The surface this binder covers is a patch of helices on a DUF4286 family protein from a Chitinophagaceae bacterium, where leucine and isoleucine side chains lie near a glutamate. The binder is a nanobody, whose variable loops are called CDRs.

Target sequence: MIVYNITMQVSWAVHVAWRQWLADEYLPAILATGLFTHYQLVRVMEVDEEEGATYAMQLYSSDIQTFREFRNSHLPGLQNIERNLWGDNVFSFNSLMEVIN

Starting nanobody: QVQLVETGGGLVQTGGSLRLSCKASGRTSGTKAMGWFRQAPGKERDFVAKIILSRGSATYADSVKGRFTISRDNASNMVYLLMNNLKPEDTAVYYCAASPLAGSSLLLEGGYAYWGQGTQVTVSS

Co-folded model of the target and the binder:
Amino acid sequence: MIVYNITMQVSWAVHVAWRQWLADEYLPAILATGLFTHYQLVRVMEVDEEEGATYAMQLYSSDIQTFREFRNSHLPGLQNIERNLWGDNVFSFNSLMEVIN
Amino acid sequence: QVQLVETGGGLVQTGGSLRLSCKASGRTSGTKAMGWFRQAPGKERDFVAKIILSRGSATYADSVKGRFTISRDNASNMVYLLMNNLKPEDTAVYYCAASPLAGSSLLLEGGYAYWGQGTQVTVSS
């Protein structure tokens, strides 16, 4: 089981619009690829929130080859849209992890 | 990733018609929507029309409703813009665009991940 984790710092200026877009458009587009079995969206607690909120979206794929299909075929377009819509108001960092248990 | 090529632009008299075509190629499997934008000289790029490829549902800018029709042929990876009753105000470079999204962001140029190089449409009086 592979976890693709995306950490996103979202400025207060766009926070409401970004939350709506994430729920209505971005996450549905990711899930519609059929390449993830489930996900979690969590808010990161006990961090500096002066400039915005921090979220993590954890996307679970069955194996590394399934994740590589997402990365090669879908991720570049999704990243272009995120940058085009939000610019410097959203900063993203990702990790690729394996479930140990 | 996705390449888009527009054809069918040209010079036409007021009241005339043109049909623009957009061919999509490359890794198109993730594309959910395509659209048309236009940019007149010295202006920003404006939304014209978009279509959801799976069900063919279309949305139009108010300035073109009733005159323009967007359609698609999924088998050939083509999207078309039929432009009837053209006016001098329709003079612009027309751009085809593609998106993995299917929501309200498609009214904005930022909602599109891939763009063609554009085709000129000139409407003379």
């Amino acid at each position: 089981m592979i976890v693709y984790n995306i950490t996103m710092q979202v400025s207060w200026a766009v926070h409401v619009a970004w939350r709506q877009w994430l729920a209505d458009e971005y996450l549905p587009a990711i899930l519609a690829t059929g390449l993830f079995t489930h996900y979690q969206l969590v808010r990161v607690m006990e961090v500096d929130e002066e400039e915005g909120a921090t979220y993590a979206m954890q996307l679970y794929s069955s194996d590394i080859q399934t994740f590589r299909e997402f990365r090669n075929s879908h991720l570049p377009g999704l990243q272009n849209i995120e940058r085009n819509l939000w610019g410097d108001n959203v900063f993203s960092f990702n990790s690729l992890m394996e479930v140990i248990n | 990733q996705v390449q888009l090529v527009e054809t069918g632009g040209g010079l036409v008299q007021t009241g005339g018609s043109l049909r623009l075509s957009c061919k999509a190629s490359g890794r198109t499997s993730g594309t959910k929507a395509m659209g048309w934008f236009r940019q007149a000289p010295g202006k920003e790029r404006d939304f014209v029309a978009k279509i959801i490829l799976s069900r063919g549902s279309a949305t139009y800018a108010d300035s073109v409703k009733g005159r323009f029709t967007i359609s698609r042929d999924n088998a050939s990876n083509m999207v078309y813009l039929l432009m009837n009753n053209l006016k001098p105000e329709d003079t612009a470079v027309y751009y085809c665009a593609a998106s993995p999204l299917a929501g309200s962001s498609l009214l904005l140029e930022g909602g599109y991940a891939y763009w063609g190089q554009g085709t000129q449409v000139t409407v003379s009086s």

Numbering runs sequentially along each chain and follows no antibody scheme. All structures and binding effects here are computed predictions, and none has been measured.

Initially, CDR3 meets target Glu25, Gly77, Leu78 and Ile81, while CDR1 and the binder's amino terminus reach the region around target Asn72. Each trial edits the best design so far, called the parent.

Trial 1 is S105L in CDR3, where the serine hydrogen-bonds to target Glu25 through both backbone and side chain. Compared with the parent, it produces much looser predicted binding. No reliable bound structure emerges. Leucine has no hydroxyl to offer the carboxylate, and its bulk probably crowds the site.

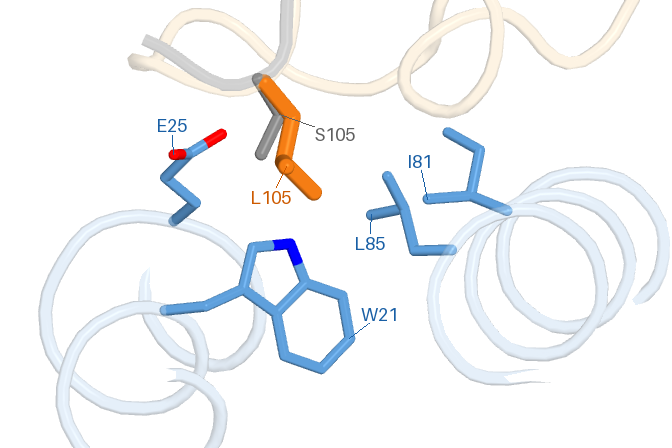
S105L overlaid on the parent's pose, with the old side chain gray, the new one orange, and target Trp21, Glu25, Ile81 and Leu85 blue. Throughout, dashed lines are the polar contacts of just the one model drawn; the discussion ignores those that don't recur across predictions.

Trial 2, G30P, replaces a CDR1 glycine that grazes target His74. The variant's affinity is estimated to be far lower than the parent's, and its placement is uncertain. Proline restricts the backbone and may forbid a shape this loop needs.

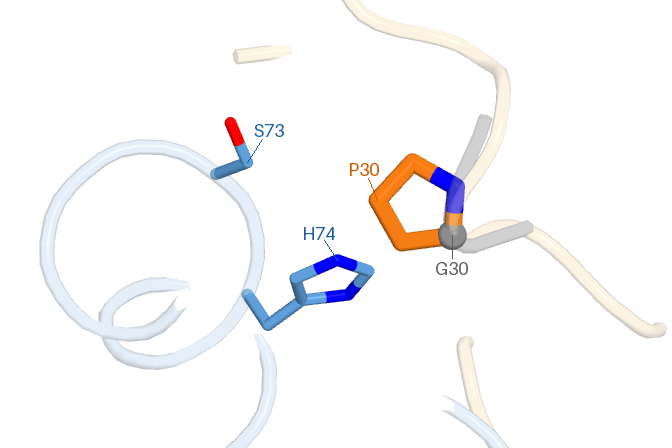
G30P on the parent's pose, near target Ser73 and His74.

Trial 3, S105I, returns to the serine bonded to target Glu25. The prediction: it seems to hurt binding badly, leaving no dependable pose. Like leucine, isoleucine puts hydrocarbon where a charged group had a polar partner, which likely explains the loss.

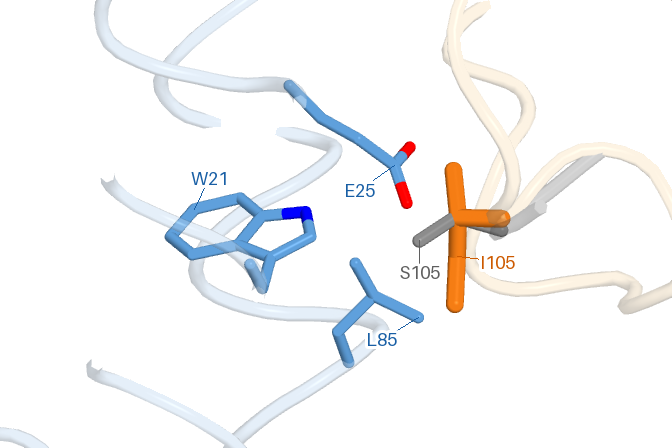
S105I on the parent's pose, near target Trp21, Glu25 and Leu85.

Trial 4, G110A, adds a methyl group to a CDR3 glycine that brushes target Ile81, Asn84 and Leu85. It produces much looser modelled binding, with no settled pose. Perhaps there is no room for a side chain, or the loop needs backbone angles that favor glycine.

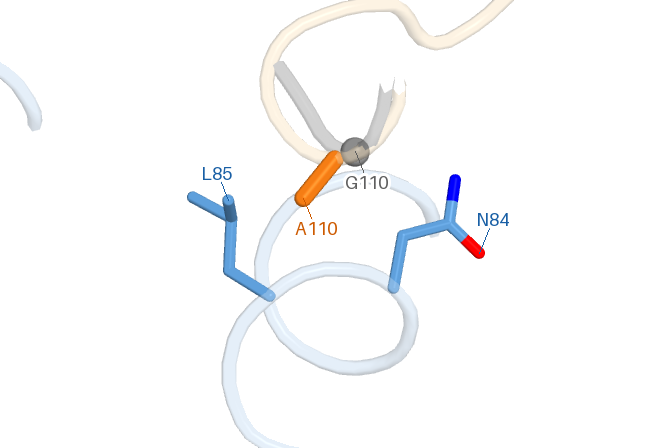
G110A on the parent's pose, near target Asn84 and Leu85.

Trial 5, Y112I, changes a CDR3 tyrosine in marginal contact with target Ile81 and Asn84. Estimated affinity falls far below the parent's, and the binder cannot be placed reliably. Such light contacts do not explain the loss; the ring may instead support the loop itself.

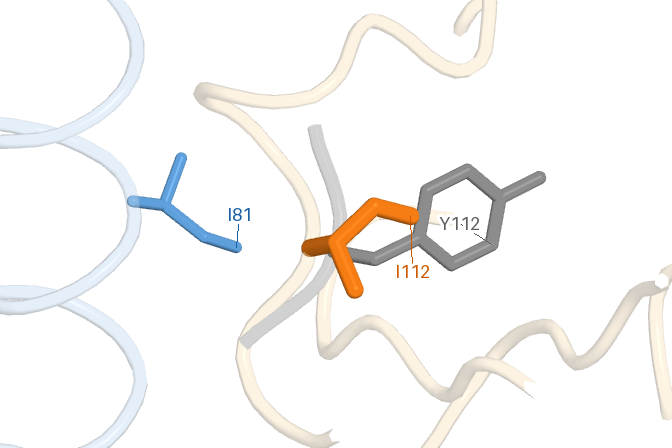
Y112I on the parent's pose, near target Ile81.

Trial 6 is L101V/Y114F, both in CDR3. The leucine rests against target Glu25 and Ile81, while the tyrosine lies on target Gly77 and hydrogen-bonds to its backbone. In the model, the pair seems to hurt binding severely, and no clear pose remains. Valine's shorter reach or phenylalanine's missing hydroxyl could be responsible, but their effects cannot be separated.

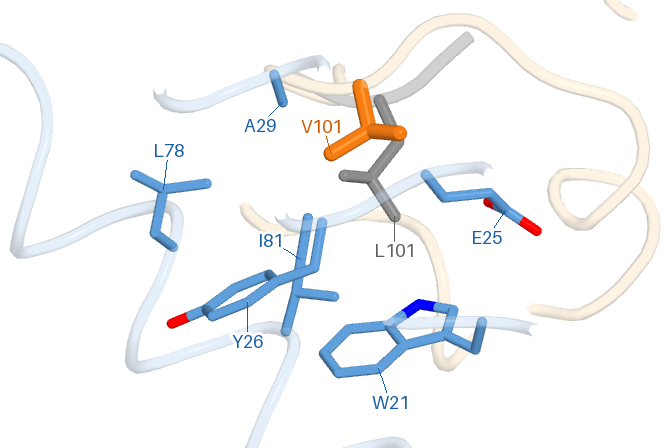
L101V on the parent's pose, near target Glu25, Leu78 and Ile81.

Trial 7, G30A, puts a small side chain on the CDR1 glycine beside target His74. This produces looser predicted binding and an uncertain pose. The penalty is milder than with proline, consistent with a loop that prefers glycine's backbone freedom.

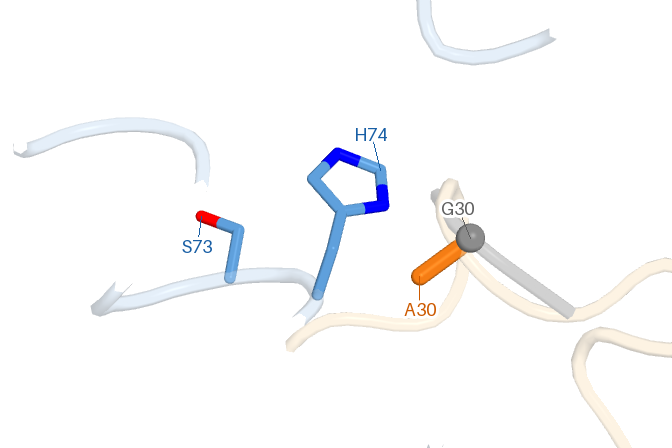
G30A beside target Ser73 and His74.

Trial 8 is G111A/Y114M in CDR3. The glycine only skims target Ile81 and Leu85, and the tyrosine is the one bonded to target Gly77. Affinity is estimated to be higher, so this variant becomes the parent. Binder Ala111 now nestles against target Leu85, while binder Met114 makes no lasting contact. Elsewhere, binder Leu108 also reaches Leu85, and the backbone of binder Gly103 bonds to target Glu25. Binder Gln1 and Arg27 lose their packing against target Pro76 and Asn72, respectively. Better burial of hydrophobic Leu85 plausibly outweighs the losses, though neither edit can be credited alone.

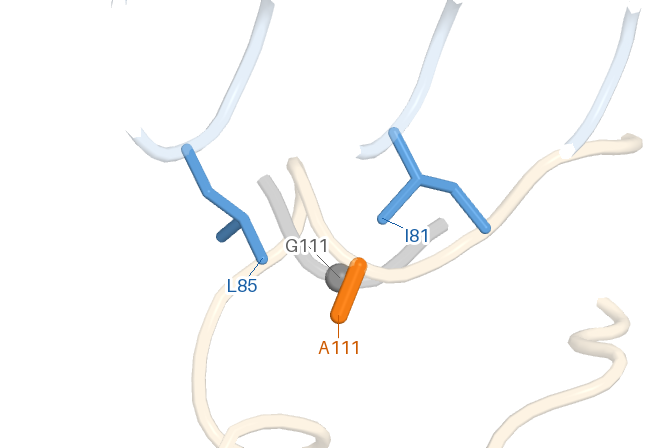
G111A beside target Ile81 and Leu85.

Trial 9, S104P, replaces a CDR3 serine whose backbone hydrogen-bonds to target Glu25 in this parent. The prediction: it seems to help binding, and the edit is kept. Proline has no amide hydrogen to donate and instead leans against Glu25. Binder Gly103 also loses its bond to that glutamate, while binder Arg27 gains packing against target Ser73. The ring may hold the loop in its bound shape, repaying the lost hydrogen bonds.

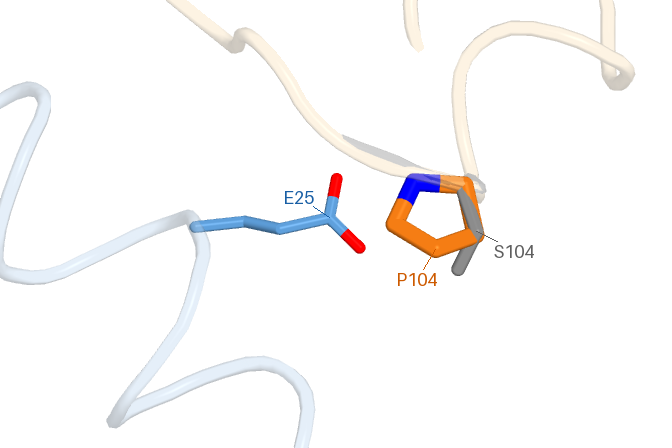
S104P beside target Glu25.

Trial 10, A113L, enlarges a CDR3 alanine seated on target Gly77 and Ile81. Compared with the parent, it produces looser computed binding. The leucine keeps Gly77 but loses Ile81, and packing also disappears between binder Pro100 and target Leu78 and between binder Arg27 and target Ser73. The larger side chain probably props the surfaces apart.

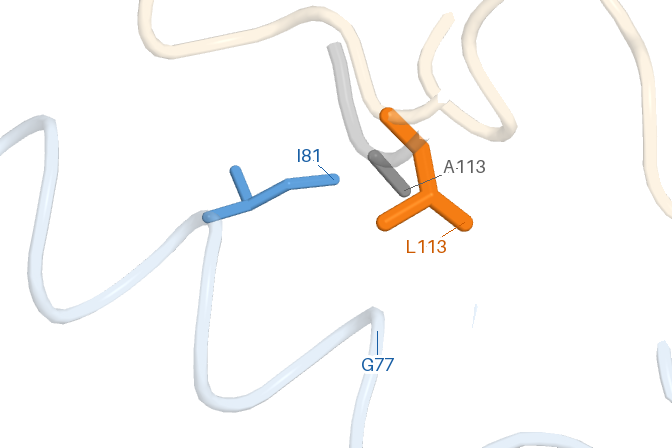
A113L beside target Gly77 and Ile81.

Trial 11, G103Y, puts an aromatic ring on a CDR3 glycine that now just grazes target Glu25. Affinity is estimated to be far lower, with no trustworthy pose. The turn preceding binder Pro104 may need glycine's small size or flexibility.

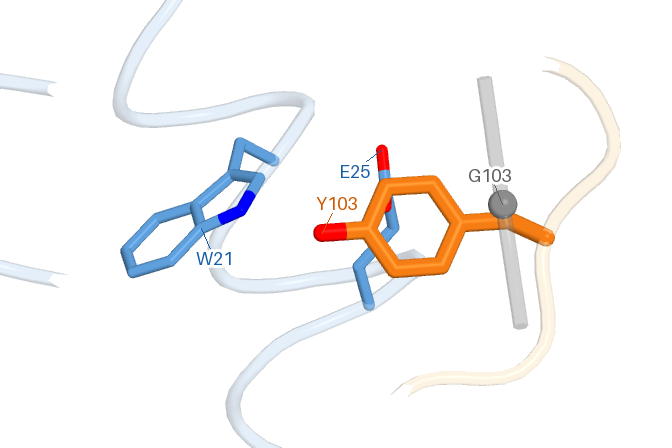
G103Y on the parent's pose, near target Trp21 and Glu25.

Trial 12, Y112M, swaps the CDR3 tyrosine at the fringe of target Ile81 for a flexible side chain. As modelled, it seems to hurt binding greatly, and the pose is unresolved. Neither methionine nor isoleucine substitutes for tyrosine, suggesting that hydrophobicity alone cannot replace its ring or hydroxyl.

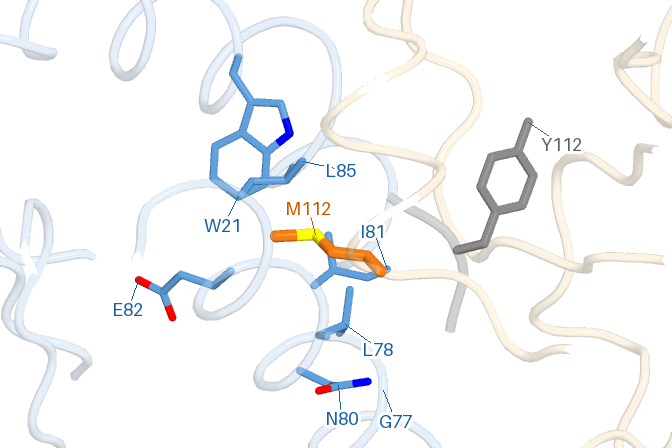
Y112M on the parent's pose, near target Trp21, Ile81 and Leu85.

Trial 13 is R27Y/S105D. The CDR1 arginine lies against target Ser73 and hydrogen-bonds to it, and the CDR3 serine still holds target Glu25. Together the edits produce much looser predicted binding and no credible pose. Aspartate would likely repel the glutamate, although losing the arginine may also contribute.

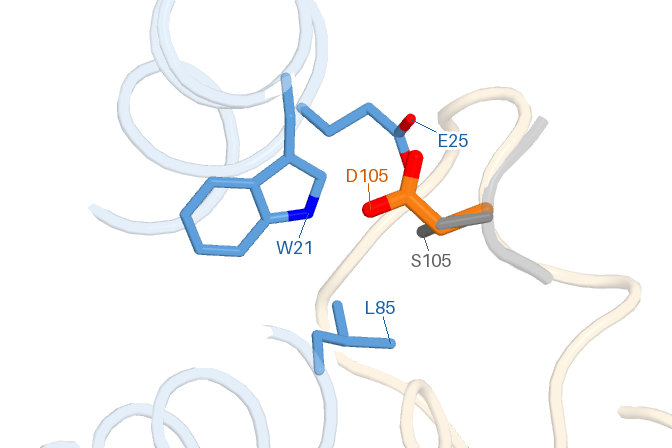
S105D on the parent's pose, near target Trp21, Glu25 and Leu85.

Trial 14, S105T, adds a methyl group to that same partner of target Glu25. The variant's affinity is estimated to be lower than the parent's. Threonine keeps the side-chain hydrogen bond and presses against target Trp21 and Glu25, but the backbone bond is gone. The retained hydroxyl probably explains why this costs less than leucine or isoleucine, while the branch may displace the backbone.

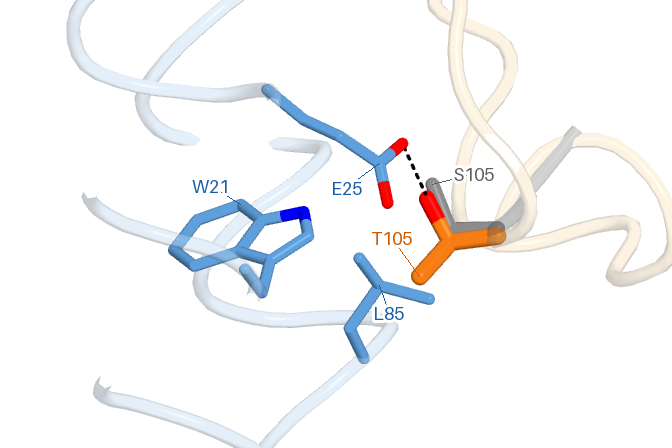
S105T beside target Trp21, Glu25 and Leu85.

Trial 15, G110E, introduces a charge at the CDR3 glycine that brushes target Ile81, Asn84 and Leu85. The prediction: it seems to hurt binding sharply, with no definite pose. Since alanine is also costly here, the likely problem is having a side chain at all.

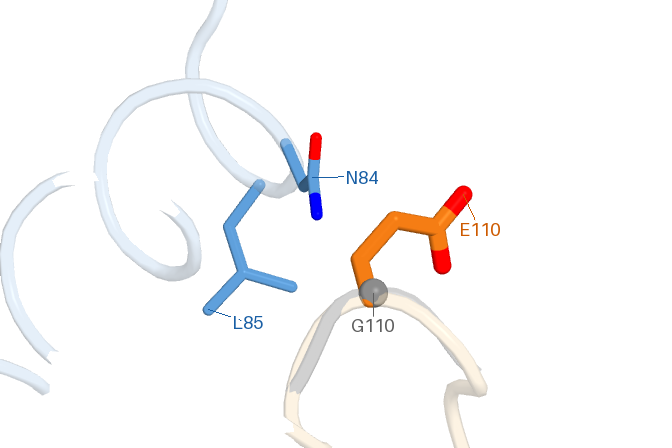
G110E on the parent's pose, near target Asn84 and Leu85.

Trial 16, G103L/L108W, enlarges both the CDR3 glycine near target Glu25 and the CDR3 leucine resting on target Leu85. The pair produces far looser modelled binding, and the complex is poorly defined. The result fits a preference for glycine at binder position 103, but tryptophan could also overcrowd Leu85.

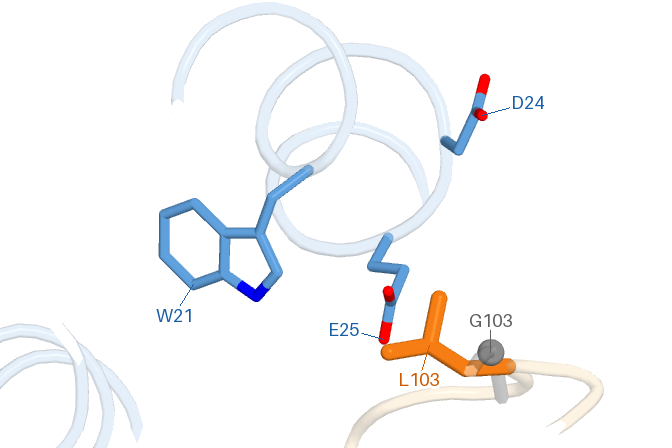
G103L on the parent's pose, near target Trp21, Asp24 and Glu25.

Trial 17, K32Q, replaces a CDR1 lysine in faint contact with target Pro28, Ala29 and Ala32. Affinity is estimated to be higher, and the edit is carried forward. The glutamine only skims the alanines, but the backbone of binder Gly110 gains a hydrogen bond to target Asn84. The local contacts do not explain the gain; removing a charge beside nonpolar residues may let the binder settle differently.

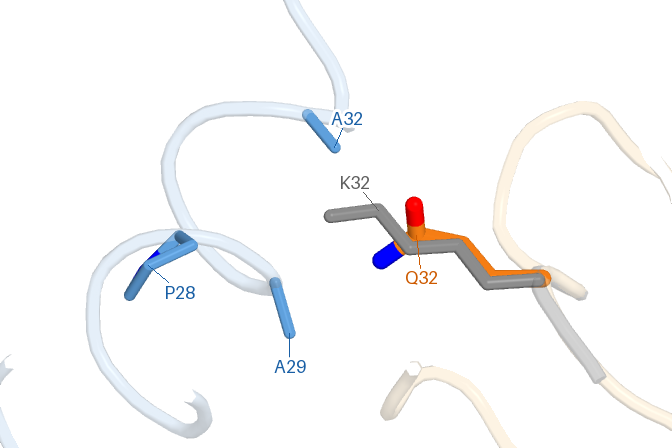
K32Q beside target Pro28, Ala29 and Ala32.

Trial 18, L101I, exchanges the CDR3 leucine lying across target Glu25 and Ile81 for its isomer. By the computation, it seems to hurt binding severely. Isoleucine keeps those partners and adds target Ala29, but binder Ala113 loses its hold on Ile81. Branching next to the backbone, which valine shares, may shift the loop, though these contacts hardly account for so large a drop.

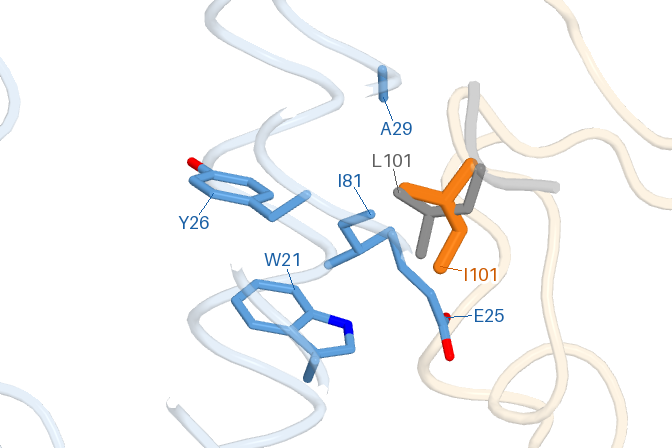
L101I beside target Glu25, Ala29 and Ile81.

The best design overall is K32Q/S104P/G111A/Y114M. It is predicted to bind far better than the start, and its interface is modelled with confidence.

Final nanobody: QVQLVETGGGLVQTGGSLRLSCKASGRTSGTQAMGWFRQAPGKERDFVAKIILSRGSATYADSVKGRFTISRDNASNMVYLLMNNLKPEDTAVYYCAASPLAGPSLLLEGAYAMWGQGTQVTVSS

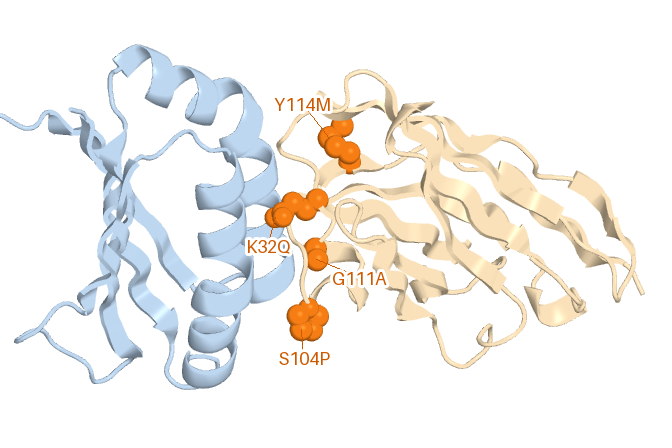
The final complex, with the target pale blue, the binder pale orange and side chains that differ from the start as orange spheres.

Against this target, the predictions favor a CDR3 that satisfies target Glu25 and covers the nearby hydrophobic patch with closely fitting side chains. The glutamate is best served by binder Ser105, which bonds through backbone and hydroxyl while Leu101 and Pro104 pack alongside. Binder Pro100, Leu101 and the small Ala113 together cover target Gly77, Leu78 and Ile81. Binder Leu108 and Ala111 cover target Leu85, and the backbone of binder Gly110 engages target Asn84.

Binder residues with little direct contact matter too: the predictions favor glycine at 30 and 103, tyrosine at 112, and glutamine over lysine at 32. They argue against nonpolar or branched replacements at binder position 105, branching next to the backbone at 101, a side chain at 110, and extra bulk at 113.